# Fitting a minibinder to a pectinesterase inhibitor

The surface this binder covers is a stretch of neighboring helices on a pectinesterase inhibitor from Myrtoideae. Leucines, isoleucines and a phenylalanine form a hydrophobic strip, with charged side chains along its edges.

Target sequence: MVKDICSKTQDPVFCMQVLAYDPPTKGAALLRSLALFSLDLAQAGASEARIAIDARINSTGDPQLREAFIECSAAYGAAVSALRDADKLLVSGDYVSLRTRASGVAAQVEQCQTSLKLKQEARQDPIGVKNNDLKRICSIILAISNLLLALN

The 92-residue starting binder: MADEDEDEENGKFSKKDMRRLKRQLRKGKRIAKRAKKGDKKARKKLRREFYEMMLELLAELIKFFEENGDEDEIEELIQAFIELFRKFMKKQ

Folding the sequences together gives this model.
Amino acid sequence: MVKDICSKTQDPVFCMQVLAYDPPTKGAALLRSLALFSLDLAQAGASEARIAIDARINSTGDPQLREAFIECSAAYGAAVSALRDADKLLVSGDYVSLRTRASGVAAQVEQCQTSLKLKQEARQDPIGVKNNDLKRICSIILAISNLLLALN
Amino acid sequence: MADEDEDEENGKFSKKDMRRLKRQLRKGKRIAKRAKKGDKKARKKLRREFYEMMLELLAELIKFFEENGDEDEIEELIQAFIELFRKFMKKQ
Repeated sequence: MVKDICSKTQDPVFCMQVLAYDPPTKGAALLRSLALFSLDLAQAGASEARIAIDARINSTGDPQLREAFIECSAAYGAAVSALRDADKLLVSGDYVSLRTRASGVAAQVEQCQTSLKLKQEARQDPIGVKNNDLKRICSIILAISNLLLALN
Repeated sequence: MADEDEDEENGKFSKKDMRRLKRQLRKGKRIAKRAKKGDKKARKKLRREFYEMMLELLAELIKFFEENGDEDEIEELIQAFIELFRKFMKKQ
């Protein structure tokens, strides 16, 4: 299929080079697609969480709670940036770096969650739900990265 | 797929597992269809339900791949998941 597509282009050698990270199996290609979609979910979730966190910073009167949300805002800023870079790592097949970025995002989210617990009651905060969602997606991206590395 | 109890006892991908995954895919298709028809409030609620379902299904597909490898049945399920995802999430 890929070779057939490239044979019809003006520069088949360049076409094949652009697709050089074409996975060796259909399963690997599907795993790459799942990773891209997992990154899309993570990016959307992180962006929504940033908006919610920033709104809480502006609306809370409690200085200790506001400090926790400021820490969460910084963590989510780093997470959004890392997730945007992760698309490039996935496309290029750099699954080691992709795995590292996913681990870093999970760590940032956990720092946010820890700050909220230290400043609030044990009851679930709405930001805590978003933290849990993003940690779940990062675990999925790590698992996919490991599978892709094993298939190489 | 074979639908025998021995498959469940032997740890292979079971008929029960296949039915559950197919049921979740049908639920996702129904949610996506309702979101296209529904009002703004209904779409917001359905987006959360869809998000949760997609995460659960994605985790299960990856776990299945880890346990059973790259088999035709899991590839078909992953393709169906990808098509569902593209129909719903790309329209945001």

The binder's second helix lies across target L41, D133, R136, I137, I140 and I144, while its third covers target L30, L34 and F37. The loop between them sits by target G27.

All structures and binding outcomes here are computational predictions, not experimental measurements. Each variant is built on the template, the best design so far, and compared with it.

## Across the two helices

The first variant combines L55Y, I78V, I82S and F85L, and is expected to be a weaker binder. Y55 adds a contact with target L41, but V78 loses target L34, S82 loses target S33 and L34, and the pose shifts. Shrinking the third helix's side chains may leave the strip poorly covered, though no mutation is tested alone.

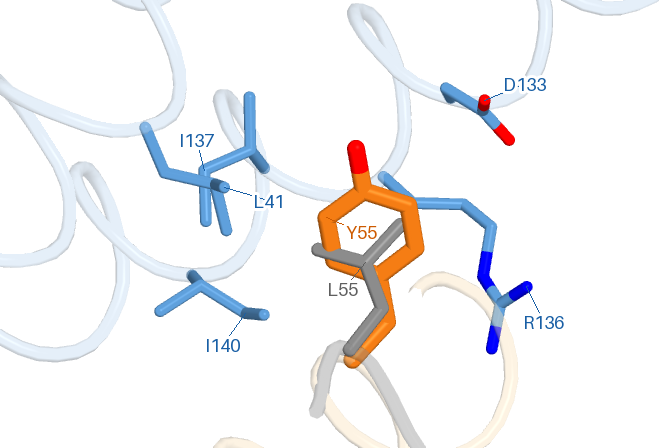
L55Y beside target L41, D133, R136 and I137, with the old side chain gray, the new one orange and target residues blue. These views use one predicted model apiece and draw its polar contacts as dashes; the text counts only contacts that most of the models share.

Pairing I62V with E75K outperforms the template in silico. V62 still rests on target I144. K75 gives up the glutamate's contact with target K26 and its hydrogen bond to the target's G27 backbone, keeping target L30 and reaching M1. The pose shifts, bringing L58 onto target F37 and F65 onto target L30. The gain may come from this reseating and cannot be assigned to either mutation. Both are carried forward.

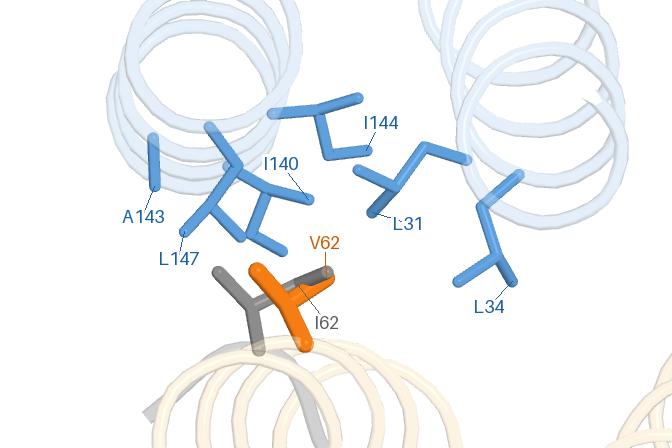
I62V among target L34, I140, I144 and L147.

A59S with E83W is expected to bind much more weakly, and the model can no longer place the binder with confidence. In the template, A59 packs against target I140 and E83 forms a salt bridge with target K8. A hydroxyl beside a hydrophobic residue and the loss of a charge pair are both plausible costs.

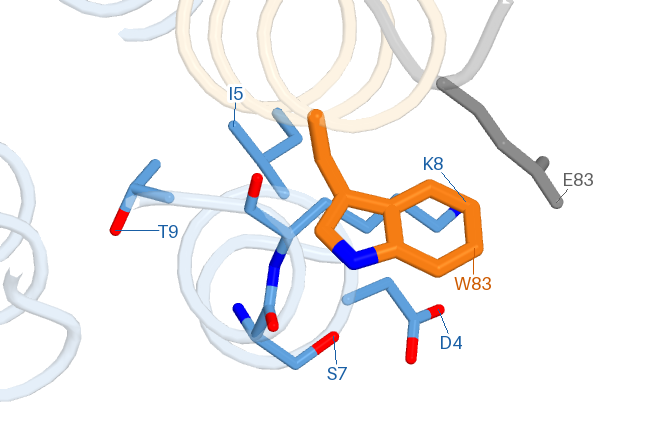
E83W laid onto the template's pose, near target S7, K8 and T9.

## The loop and the area around target F37

On its own, D70F underperforms badly in silico, with no reliable pose. The loop's aspartate lies against target K26 and G27. A large, uncharged ring may fit poorly so close to the target's backbone and lysine.

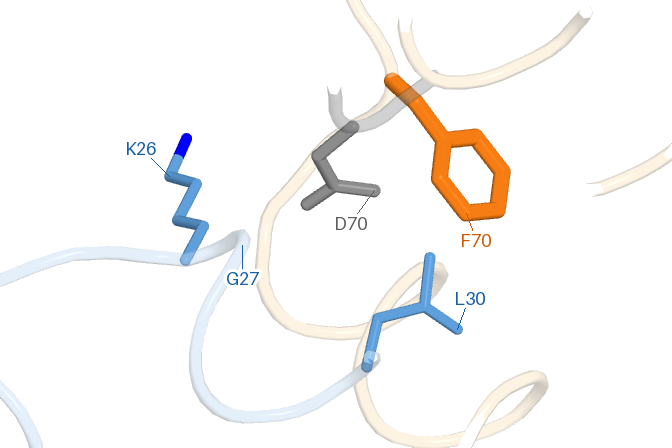
D70F laid onto the template's pose, beside target K26, G27 and L30.

R86I is also expected to be a far weaker binder. The arginine forms a salt bridge with target D40, hydrogen-bonds to the backbone of target K8 and packs on target F37. Isoleucine retains only packing against target K8 and T9, which suggests that this position needs reach and polar groups.

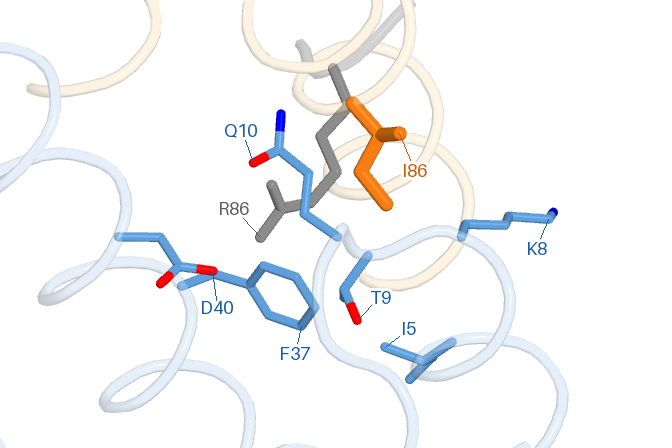
R86I with target K8, T9, F37 and D40.

With L58F, predicted binding falls sharply and the pose becomes uncertain. L58 sits between target F37 and I140, in the middle of the strip. Phenylalanine is hydrophobic too, so its larger, flatter shape is the likelier problem.

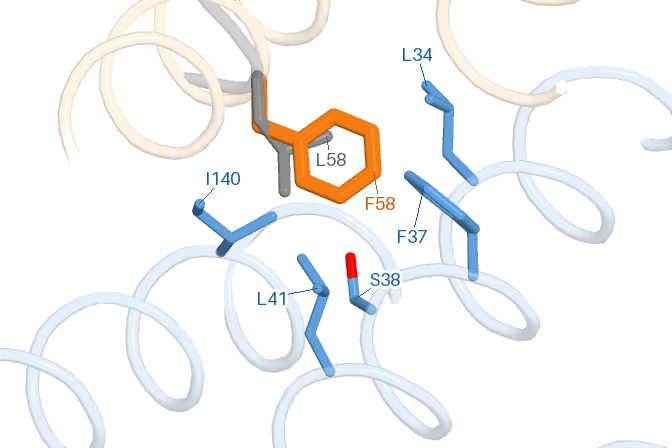
L58F among target L34, F37, L41 and I140.

The I82R variant is expected to be a stronger binder. Isoleucine touches only target F37, whereas arginine keeps that contact, adds target L36 and forms a salt bridge with target D40. Its long stem and charged tip seem well matched to this boundary between hydrophobic and acidic surface. The pose also shifts: R47 pairs with target E48, and Y51 hydrogen-bonds to the backbone of target L41. This variant becomes the template.

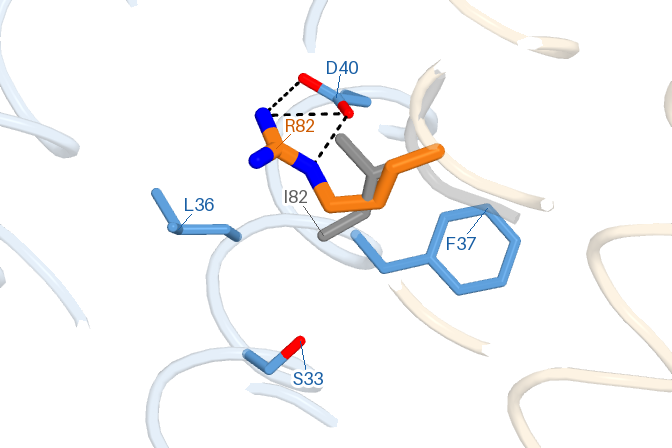
I82R with target L36, F37 and D40, the old binder laid onto the new pose.

Applied to this new template, D70F again underperforms by a wide margin in silico. The aspartate still lies against target K26 and G27, and replacing it again leaves no dependable pose. The trouble therefore seems to lie with the ring at this spot, whichever template carries it.

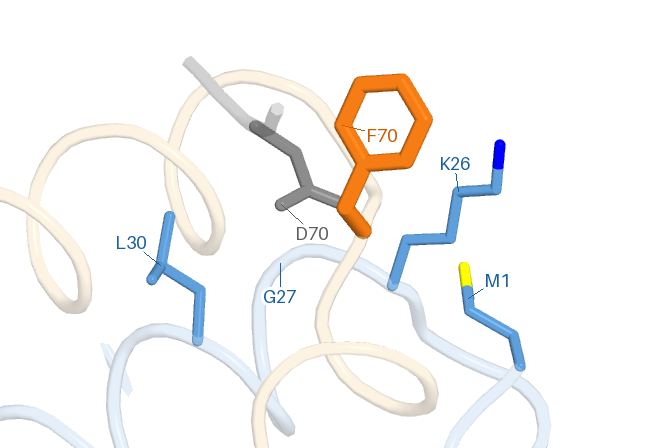
D70F overlaid on the template's pose, near target M1, K26, G27 and L30.

## Along the second helix and its neighbors

Y51F leaves predicted binding about the same, so the template stays. Removing the hydroxyl costs the hydrogen bond to the backbone of target L41, but the ring still packs on target L41, G45 and D133 and now touches I137. The ring appears to matter more than its hydroxyl.

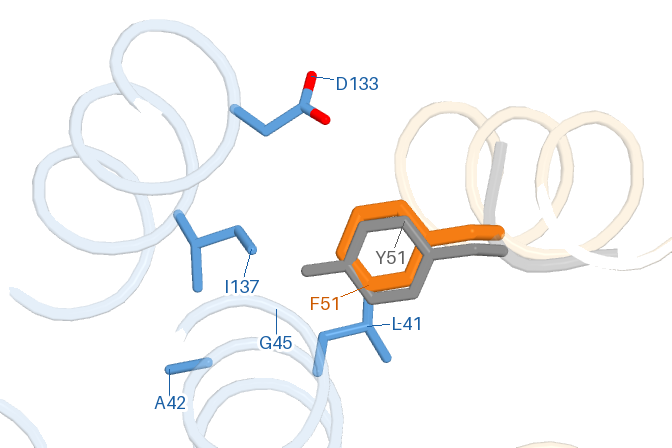
Y51F beside target L41, G45, D133 and I137.

The combination of L55A, D72H, R82K and Q92A is expected to bind far more weakly. In the template, L55 packs on target L41, D133, R136 and I137, D72 pairs with target K26, and R82 pairs with target D40. Q92 has no stable contact. Alanine would leave much of the leucine's space empty, but without a trustworthy pose the cause stays open.

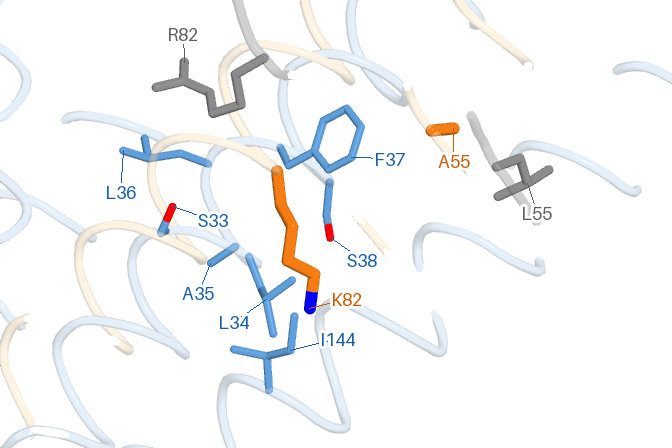
L55A and R82K laid onto the template's pose, with target L34, L36, F37 and I144.

A variant carrying R48Y, M54W, L58M and R82H falls far short of the template in silico and has no convincing pose. It removes the arginines that pair with target D133 and D40. It also changes both M54 and L58 where they meet target F37, and tryptophan may be too bulky there. These effects cannot be separated.

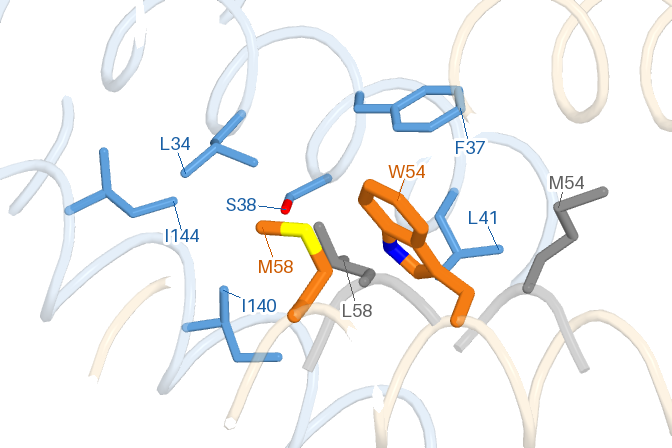
L58M and M54W near target F37, S38, L41 and I140.

R47N, D70T, Q79V and R82M together give a much weaker predicted binder. The salt bridges to target E48 and D40 disappear, and T70 only grazes the target. V79 now touches target C15 and L19, and M82 lies against target F14, V18, S33 and L34. This new hydrophobic packing apparently does not make up for the losses, which include the pairing of E56 with target R136.

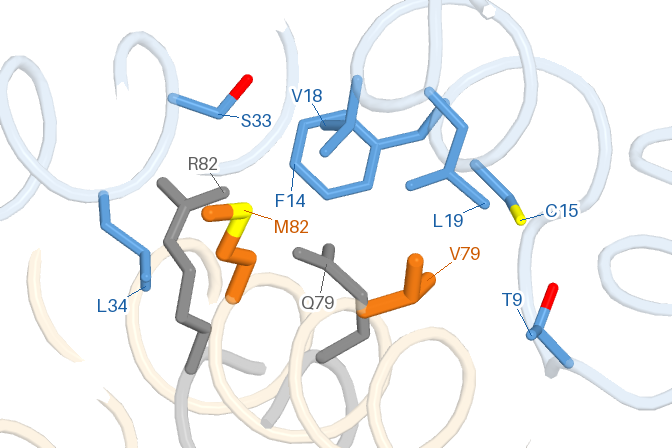
R82M and Q79V among target F14, C15, V18, L19, S33 and L34.

V62F performs on a par with the template in silico and is not adopted. Valine touches target I144, while phenylalanine spreads across target I140, A143, I144 and L147. Meanwhile, E66 loses target L147 and F85 loses target F37. There is evidently room for a ring, but its gains may be offset elsewhere.

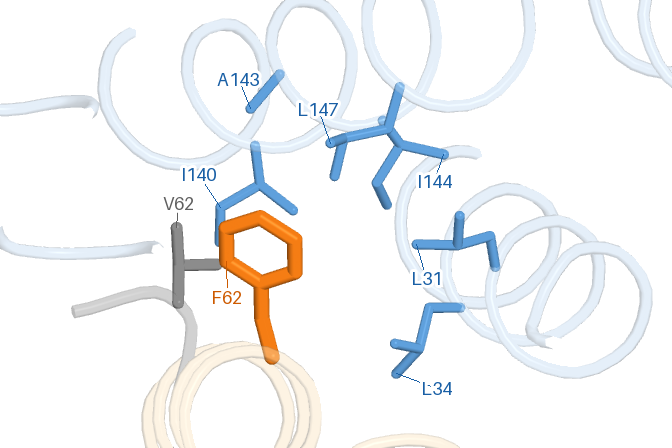
V62F against target I140, A143, I144 and L147.

## The edges of the strip

L57K, D70E, R82G and E83Q make little difference to expected binding, and the template is kept. K57 and Q83 have no lasting target contacts, E70 just brushes target L30, and G82 loses the salt bridge to target D40. The contacts do not explain why so much loss is tolerated. The result does suggest that R82's salt bridge is dispensable in some settings.

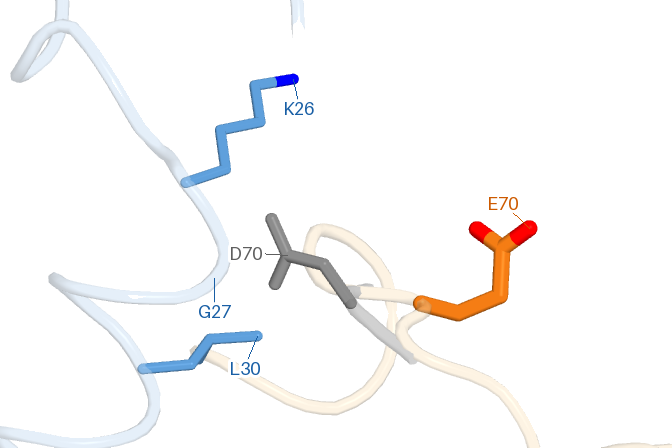
D70E near target K26, G27 and L30.

R47E with Y51M underperforms heavily in silico. Glutamate replaces the partner of target E48 with a like charge and makes no steady contact. Methionine loses the tyrosine's hold on target L41 and G45, and M54 and L55 also come off target L41. This end of the interface seems to loosen, through either mutation or both.

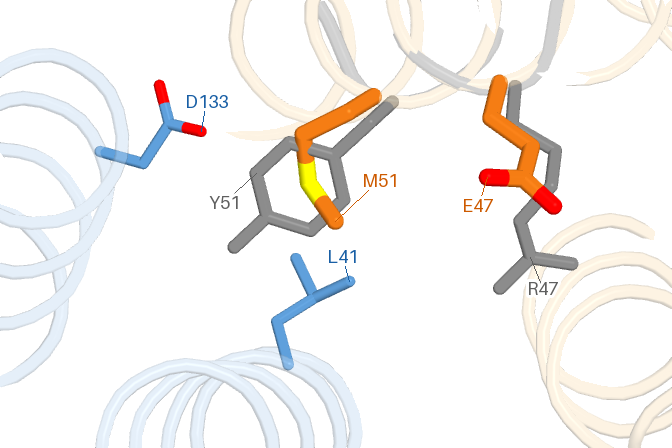
Y51M and R47E with target L41 and D133, the old binder laid onto the new pose.

The variant with L61R, D70M, F85S and R86Q is expected to be a far weaker binder, and its placement is unreliable. In the template, L61 covers target L34, D70 meets target K26 and G27, F85 covers target F37, D40, L41 and A44, and R86 pairs with target D40. Making two hydrophobic contacts polar while removing a salt bridge could account for the drop.

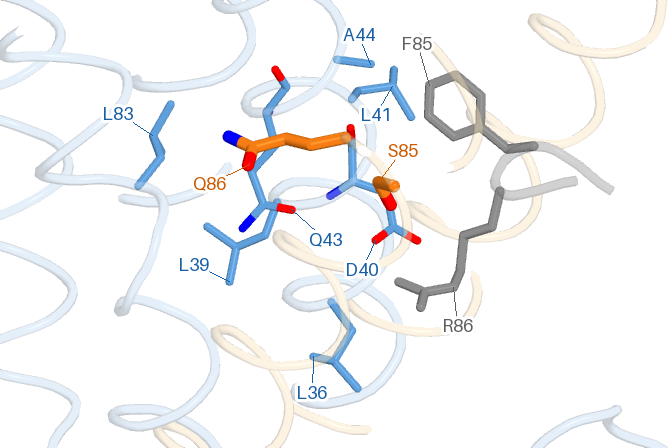
F85S and R86Q laid onto the template's pose, by target D40, L41 and A44.

Y51Q, I74M, R82S and E83Q underperform the template in silico. Q51 hardly reaches target D133 and leaves target L41 and G45, while S82 keeps only target F37. M74 stays on target L30, and Q83 moves from target T9 and Q10 to K8. The pose shifts, and M54 and L58 leave target F37. The outcome is consistent with a need for a ring at 51, without isolating it.

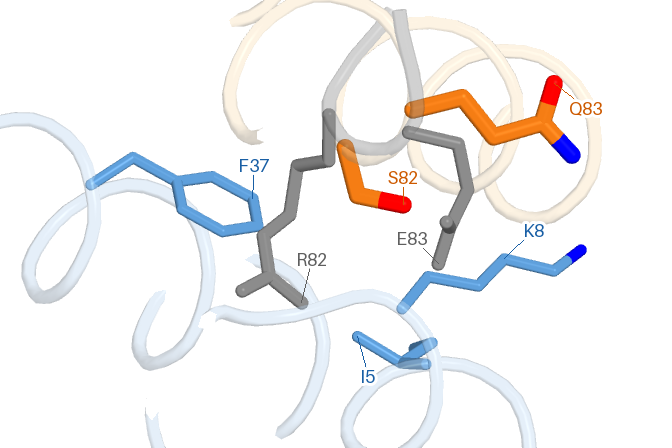
R82S and E83Q with target I5, K8 and F37, the old binder laid onto the new pose.

## Both ends of the second helix

Combining Y51F, V62F, F65Y and E66L gives what is expected to be a stronger binder. F51 stays on target L41, G45 and D133, and F62 covers target L34, I140, A143, I144 and L147. Y65 leaves target L147 but gains L34 and a hydrogen bond to the target's G27 backbone. L66 moves from target L147 to V18. Since Y51F and V62F each change little alone, the gain probably involves 65, 66 or cooperation among the mutations. All four are kept.

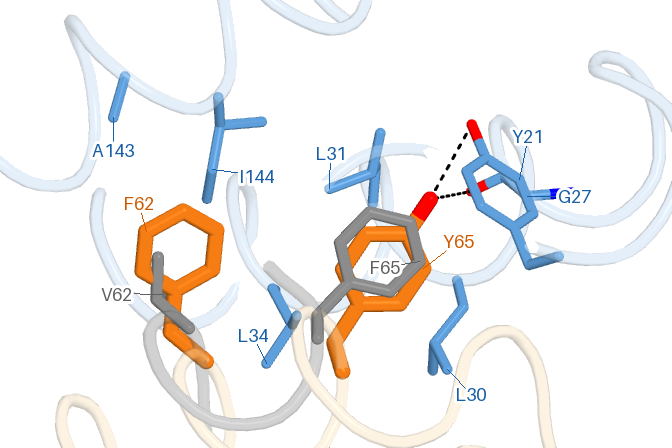
F65Y and V62F with target G27, L30, L31, L34, A143 and I144.

## What the target asks of a binder

This last variant is the best overall, with a confidently modelled interface and much stronger predicted binding than the start. Relative to that start, it carries Y51F, I62F, F65Y, E66L, E75K and I82R.

Final sequence: MADEDEDEENGKFSKKDMRRLKRQLRKGKRIAKRAKKGDKKARKKLRREFFEMMLELLAELFKFYLENGDEDEIKELIQAFRELFRKFMKKQ

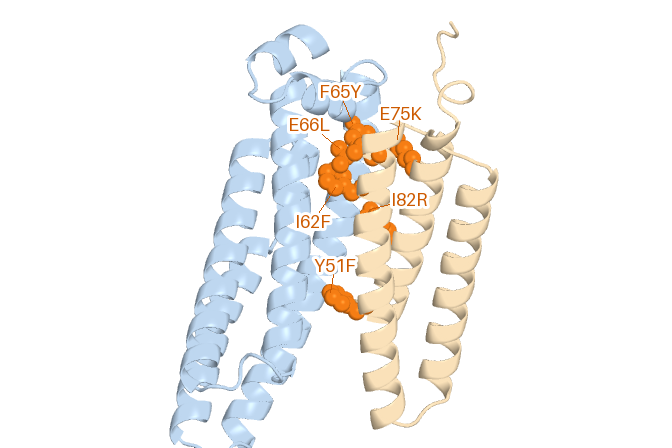
The final complex, with the target pale blue, the binder pale orange and side chains that differ from the start as orange spheres.

The predictions favor close hydrophobic cover of the target's strip. On the binder, that means an aromatic ring at 51 against target L41 and G45, leucines at 55 and 58 across target F37, L41, I137 and I140, and sizeable nonpolar residues at 54, 78 and 85. Position 62 accepts valine or phenylalanine by target I144. The ring is favored in company with Y65, which reaches the target's G27 backbone, and L66.

At the edges, the predictions favor complementary charges. Arginines at 86 and 82 face target D40, with 82 the more forgiving. R47, R48 and E56 pair with target E48, D133 and R136 respectively, although their contributions are not isolated. An acidic residue appears to suit loop position 70.

The clearest things to avoid are phenylalanine at 58 or 70 and isoleucine at 86. Variants that lose the ring at 51 or put small side chains at 55 or 85 also fare poorly in silico, though always alongside other mutations.